Scientist: The target is a DUF86 domain-containing protein from Lactococcus: MQHNRDLYYLEQMVYHAEEALEFFSQIDNSEERLFNDSLYQKGISKSLEQMGEMLAVGRISVELQERYNYIPWRAIKGYRNMGVHEYDRIDWSEVSALLKSELRGNIADLQMIIQKERRNKQL

The starting nanobody, numbered sequentially along its chain, is: QVQLVESGGGLVQAGDSLRLSCAASGRTFRLKVMAWFRQAPGKEREFVAAIRLKRGRTYYADSVRGRFTISKDNAKNTVNLRMNSLKSEDTAIYYCAAEVDSPLKIDFDDLGYYYWGQGTQVTVSS

Here is the predicted structure of the unmutated complex.
């Protein structure tokens, strides 16, 4: 039961992360457009918020997080505060840096974890 | 792994200024954000100010904006809070906090910070 919940929420985490990258690609991966296009800001913020929600209590287990402690679980869980209120606190340069480089690496690592956990636990 | 020590608290009169310092020691190269929180008796701990250590961007609670200034001294791993025009409502224990992850949105919630100091008392008399 917990193993299947872990896999489900890991896959959802990847889905929402890829959605954020897809939205960014629709504005040509442009920092200028990210800083000035409120529609894409809202879409990307919601995707990142949902990515973080996959780490809410009772979802991805602490045991899995500790097993793969090279993933920045705490940072990702913090994306839960990316709600549309309090826009002046969102640092869009940090969002841009995430979208341009770190997020793609996190997706690759998460996909590797999903494959490993399917093999190990199904045996 | 990181220790935070606050200093500079004390008793002052309304309208006075005071400077708090937070010295970080240990594995400080990992720190990305430092912040000040405060807690008055019988109240919840509340956000005061934060600074991103790499880029220097600052954030303030509305109640202190224009009166308080957060700044950093990277050479000494120290963050300061200059508090001007102090009011009796500023009476609280002031806590230094730090986070190793760079948040996309600065947390005004104390749960967004991993390391905490012991606090320093500030008392503002009328």

Every structure and outcome here is a model's prediction, with no experiment behind it.

What happens when the binder takes R57K, K105R, Y113S and Y114F?

Colleague: That candidate ranks far lower, with no reliable placement on the target. In the parent sequence, R57 forms a salt bridge with target D91, K105 hydrogen-bonds to the backbone of target N81 and H85, and Y114 rests against target R74, which Y113 only grazes. No single change can be blamed.

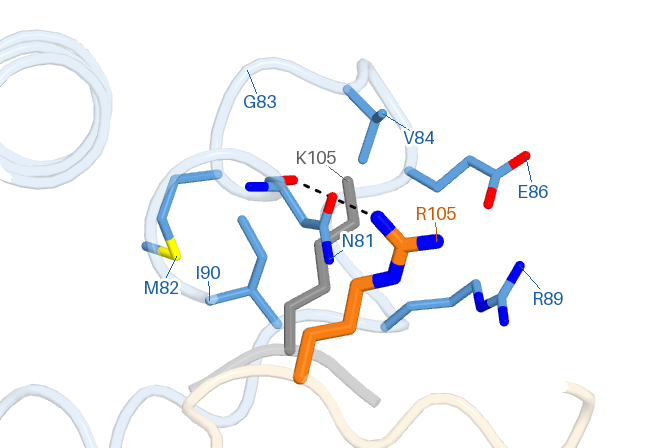
Binder change K105R near target N81, E86 and R89, with the old side chain gray, the new one orange and target residues blue. Dashes in these pictures mark polar contacts in a single prediction; only those that persist from model to model count as bonds in the text.

Scientist: What about K105V with G112D, both in CDR3?

Colleague: It ranks higher and becomes the parent sequence. V105 gives up lysine's hydrogen bonds and nestles against target N81, M82, H85 and I90, a partly greasy patch that plausibly suits valine. Position 112 goes from brushing target R74 to a backbone hydrogen bond with it, and binder D101 gains a salt bridge there. Either change could be responsible.

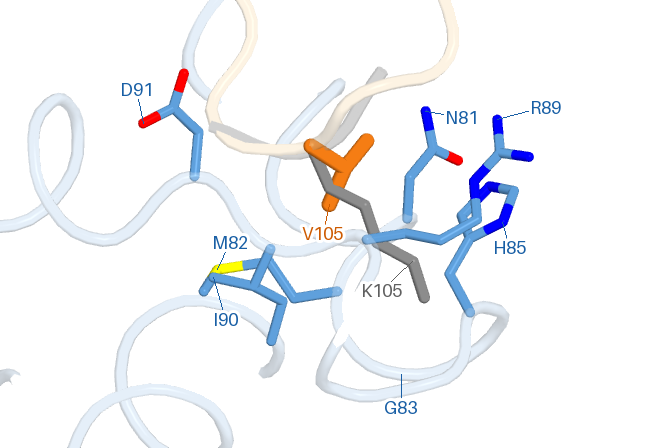
K105V among target N81, M82, H85 and I90.

Scientist: And K54R, R55S and R57K in CDR2, with P103Y in CDR3?

Colleague: These rank higher, and all are carried forward. K54 has no steady contact, whereas R54 hydrogen-bonds to target S93, lies along A97 and pairs with E94, taking over the salt bridge lost at binder position 55. Arginine's long, branched end suits such combined duties. K57 keeps the bridge to target D91, and Y103 meets target Y79 where proline only skims E94. In CDR1, R30 now reaches target Y70 and P72, and K32 pairs with target E102, though binder D101 loses its bridge. The credit cannot be divided.

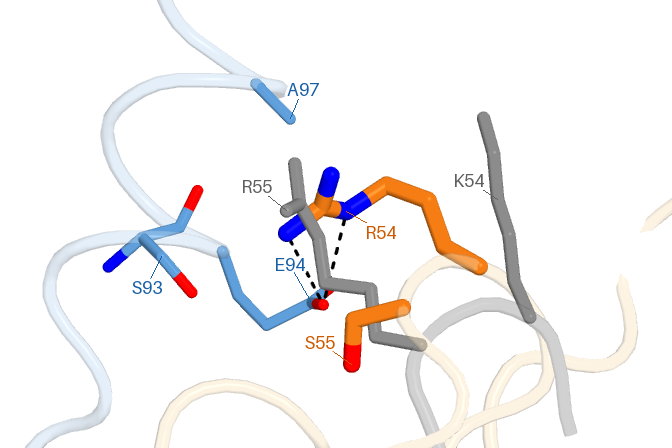
K54R and R55S beside target S93, E94 and A97.

Scientist: How do F108Y and D110E fare?

Colleague: They rank lower. Neither CDR3 position holds the target steadily in the parent sequence. Afterwards Y108 just brushes target D91, E110 still has no steady partner, and binder R52 gains a bridge to target E94. The contacts don't explain the drop.

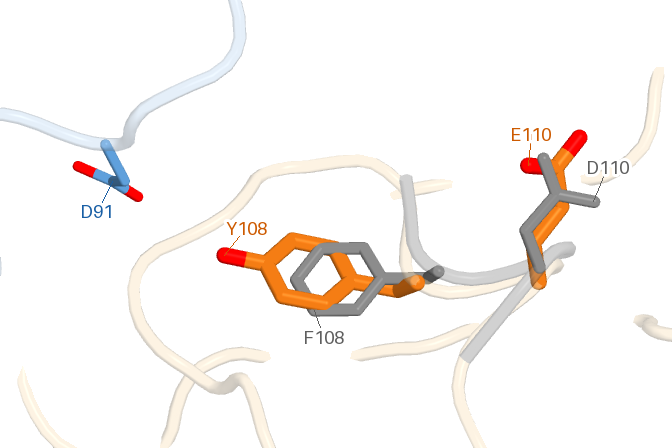
F108Y and D110E, shown with target D91.

Scientist: Suppose F108Y comes with S102N.

Colleague: The candidate ranks far lower. S102 sits against target N81, but the larger asparagine makes only glancing contact, while Y108 finds target R89. The binder shifts, and R30 and K32 lose their CDR1 contacts, which may matter more than the local gain.

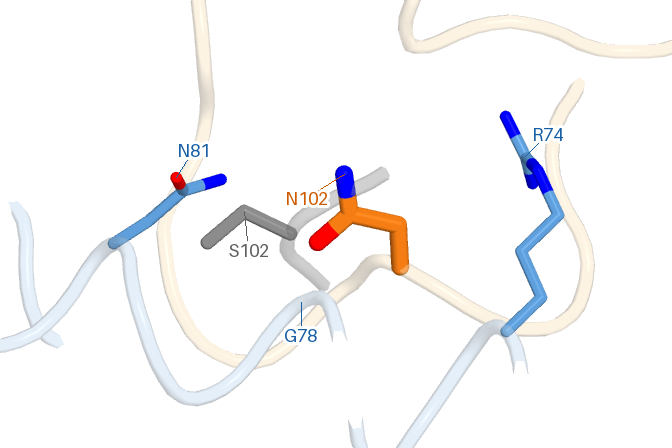
S102N near target R74, G78 and N81.

Scientist: And F108Y with R52S?

Colleague: Far lower than the parent sequence. In CDR2, R52 lies against target D91 and E94 and forms a salt bridge with D91. Short, neutral serine hardly reaches that acid. Y108 again meets target R89, the binder moves and those CDR1 contacts go. Losing the charge pair is a plausible contributor.

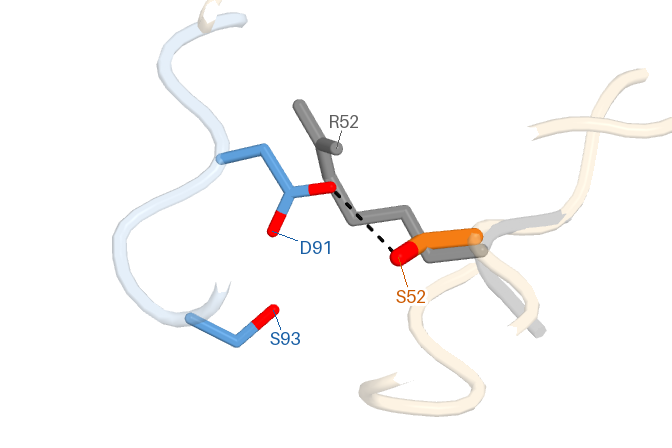
R52S near target D91 and S93, with the old binder laid onto the new pose.

Scientist: What do D110E and Y114D do?

Colleague: They rank far lower, and the model cannot settle on a complex. D110 has no steady contact to lose, but Y114, in CDR3, leans on target R74. An aromatic ring offers arginine a broad face that aspartate lacks, which may be part of the cost.

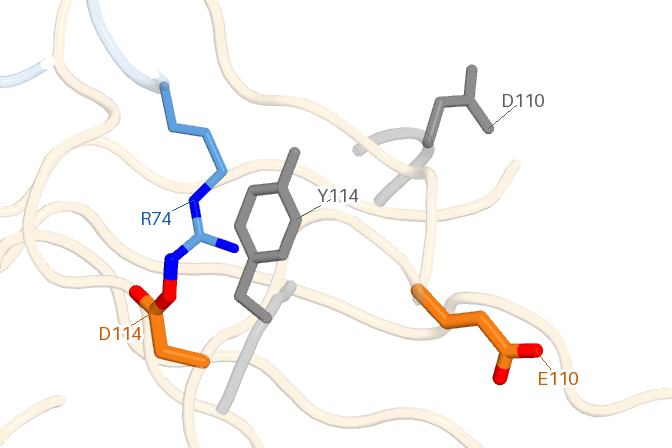
Y114D and D110E, shown with target R74.

Scientist: Then R52F with Y114E?

Colleague: This pair also ranks far lower. F52 still touches target D91 and E94 but cannot form a salt bridge, and E114 scarcely contacts target R74. As the binder shifts, R30 lets go and R54 loses a hydrogen bond to target S93. Bulk alone seems a poor substitute for charge at 52, though Y114E clouds that reading.

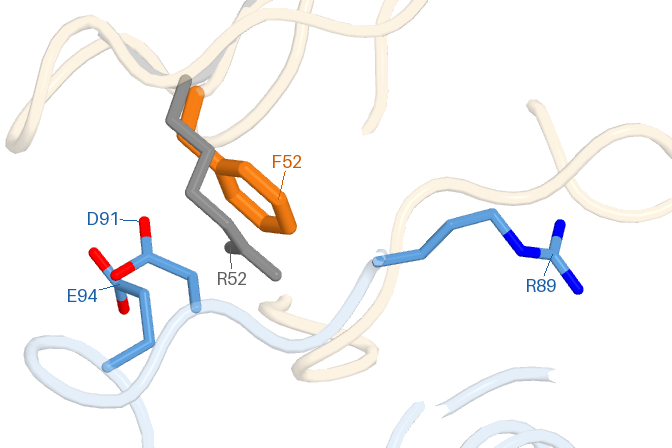
R52F near target R89, D91 and E94, with the old binder laid onto the new pose.

Scientist: Where do D101F and D107S, in CDR3, land?

Colleague: Far lower, without a trustworthy pose. In the parent sequence, D101 grazes target G78 and N81, while D107 hydrogen-bonds to target H85 and pairs with R89. A large ring might crowd the target helix, and serine gives up the charge pair.

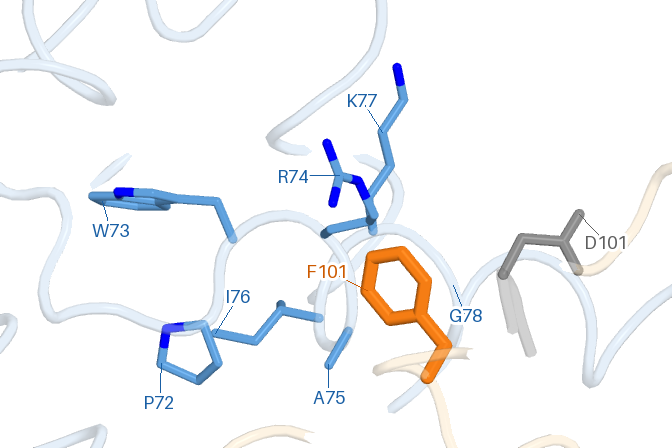
D101F beside target R74, A75 and G78, with the variant laid onto the earlier design's pose.

Scientist: What about R54L and K57R?

Colleague: Together they rank far lower and leave the placement uncertain. Leucine's side chain cannot supply R54's hydrogen bonding to target S93 or its bridge to E94. Both lysine and arginine at 57 pair with target D91 in earlier designs, so I suspect R54L more.

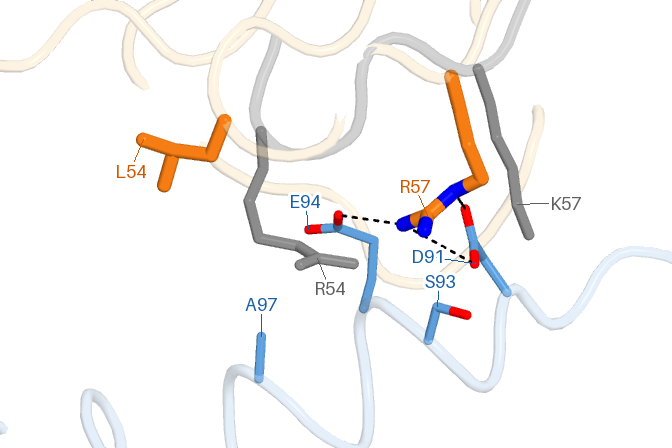
R54L and K57R near target D91, S93, E94 and A97.

Scientist: And K57R with Y103K?

Colleague: That ranks lower. R57 preserves the bridge to target D91, but K103 gives up tyrosine's contact with target Y79 and merely brushes E94. The binder shifts and loses the R30 and K32 contacts. The ring may help hold the orientation, although neither change is isolated.

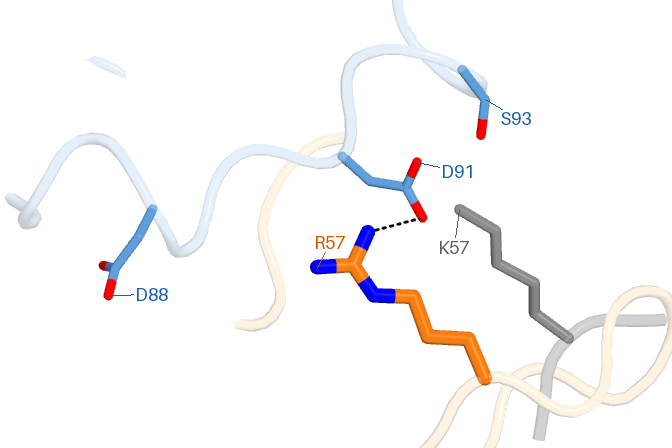
K57R near target D88, D91 and S93.

Scientist: How about D101V with I106L, both in CDR3?

Colleague: This candidate ranks higher and is the new parent sequence. V101, like aspartate, only skims target G78 and N81, and now R74 too. L106 keeps just a light touch on target R89, losing isoleucine's backbone hydrogen bond to it and its contact with D91. The contacts don't account for the gain. Removing an unpaired charge at 101 might help, but charge alone cannot explain it, since the D101F candidate removes it too.

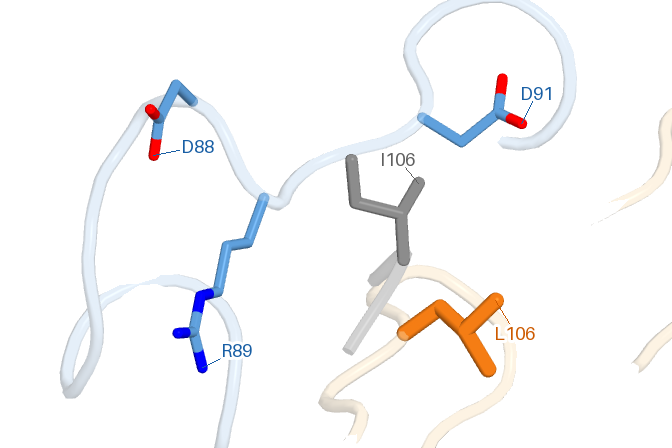
I106L near target D88, R89 and D91.

Scientist: On that parent sequence, what of F108Y and Y114D?

Colleague: They rank far lower. Position 108 has no steady contact either way. D114 trades the ring's contact with target R74 for a salt bridge, yet binder R30 and K32 lose their partners. An attractive new charge pair need not improve the whole interface.

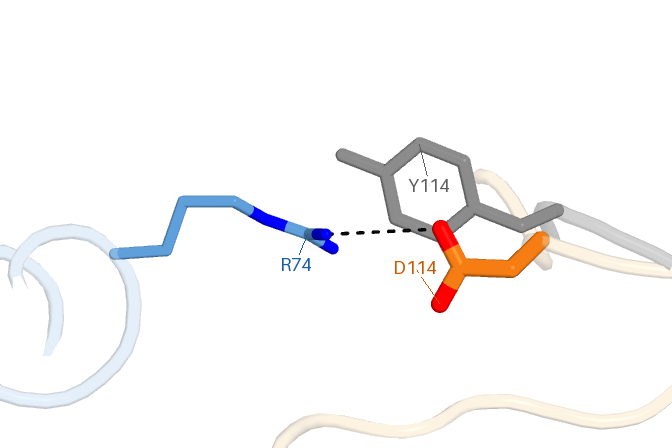
Y114D beside target R74, with the old binder laid onto the new pose.

Scientist: And E99G with S102N?

Colleague: The ranking falls far lower, and no dependable pose emerges. In the parent sequence, E99 only grazes target R74, while S102 hydrogen-bonds to the backbone of target G78 and sits against G78 and N81. Glycine might loosen CDR3, but that is conjecture.

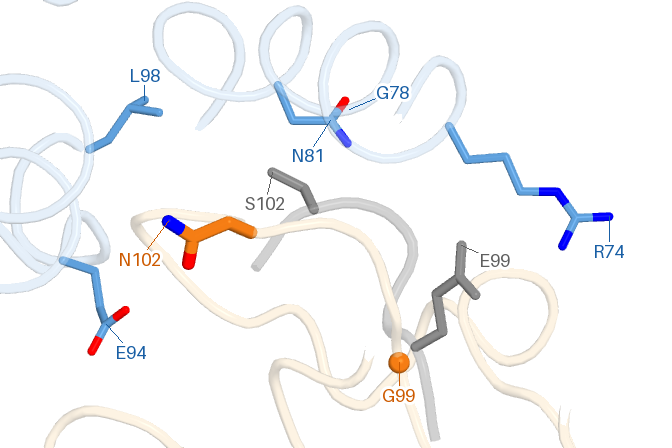
S102N and E99G near target R74, G78 and N81, with the variant laid onto the earlier design's pose.

Scientist: What follows from R54H and Y114Q?

Colleague: A far lower rank, again with no clear placement. Histidine is shorter than arginine and mostly neutral, so it probably cannot match R54's hold on target S93 and E94. Glutamine removes the ring beside target R74. Either loss could matter.

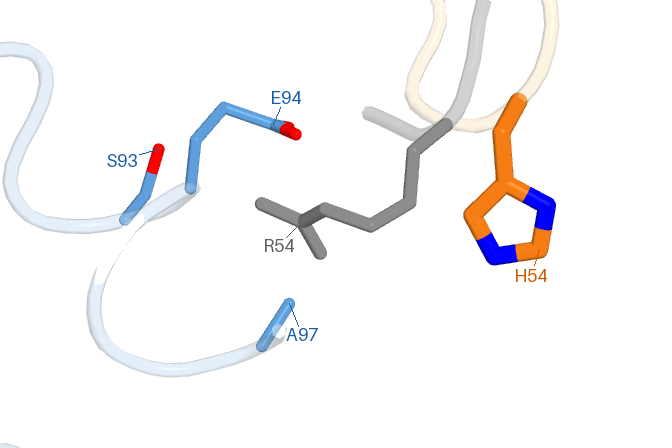
R54H near target S93, E94 and A97.

Scientist: How does S102N do alongside D107S?

Colleague: It ranks about level, and the parent sequence stays. N102 keeps the hydrogen bond to target G78's backbone, though not the contact with N81. S107 loses the bridge to target R89. Both seem tolerable here, which casts suspicion on their partners in earlier candidates, although the parent sequence differs in some of those.

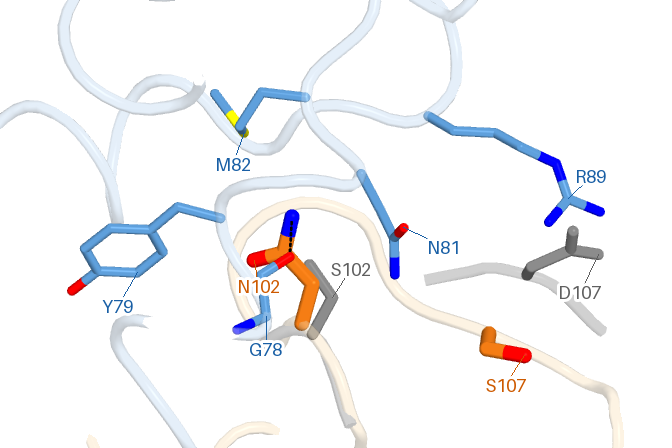
S102N and D107S near target G78, N81 and R89.

Scientist: And S102A with L104G?

Colleague: They rank far lower, with no credible complex. In the parent sequence, L104 tucks among target Y79, M82, E94 and V95, and its backbone hydrogen-bonds to that of D91. Glycine would empty this largely hydrophobic site and make the loop more flexible. Alanine also removes the S102 hydroxyl beside target G78, so the blame may be shared.

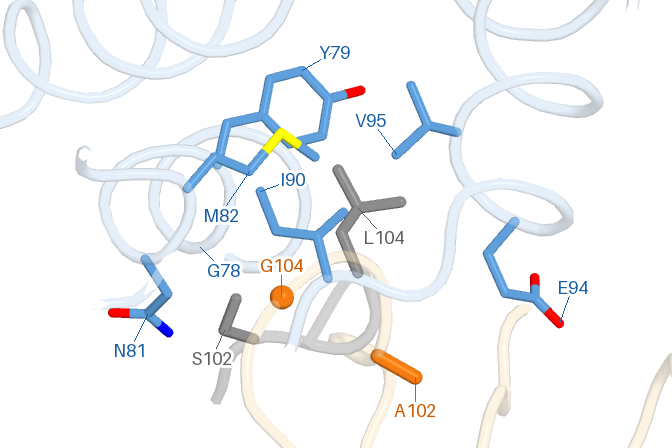
L104G and S102A near target G78, Y79, M82 and V95.

Scientist: Which design comes out best overall?

Colleague: The one from the D101V and I106L candidate, which also carries K54R, R55S, R57K, P103Y, K105V and G112D. It ranks far higher than the start, and its predicted interface is confident.

Its sequence is: QVQLVESGGGLVQAGDSLRLSCAASGRTFRLKVMAWFRQAPGKEREFVAAIRLRSGKTYYADSVRGRFTISKDNAKNTVNLRMNSLKSEDTAIYYCAAEVVSYLVLDFDDLDYYYWGQGTQVTVSS

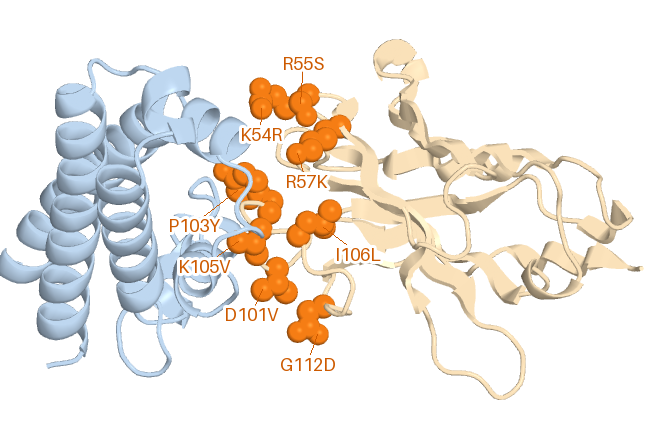
The final complex, with the target pale blue, the binder pale orange and side chains that differ from the start as orange spheres.

Scientist: So what does this target want from a binder?

Colleague: The predictions favor positive and hydrogen-bonding side chains around target D91, S93 and E94: binder R52, R54, K57 and Y59. They favor hydrophobic L104 among target Y79, M82 and V95, a compact polar residue at 102 against target G78, and tyrosine at 114 against target R74, which binder Y115 also hydrogen-bonds to. Binder R30 and K32 extend the interface to target Y70, P72 and E102, and several lower-ranking candidates lose those contacts. The bridge from binder D107 to target R89 looks dispensable.

The predictions argue against removing the charge at binder 52 or 54, stripping the side chain from 99 or 104, putting a large ring at 101, replacing Y114 or introducing F108Y. Because every candidate combines changes, these preferences for individual positions remain inferences.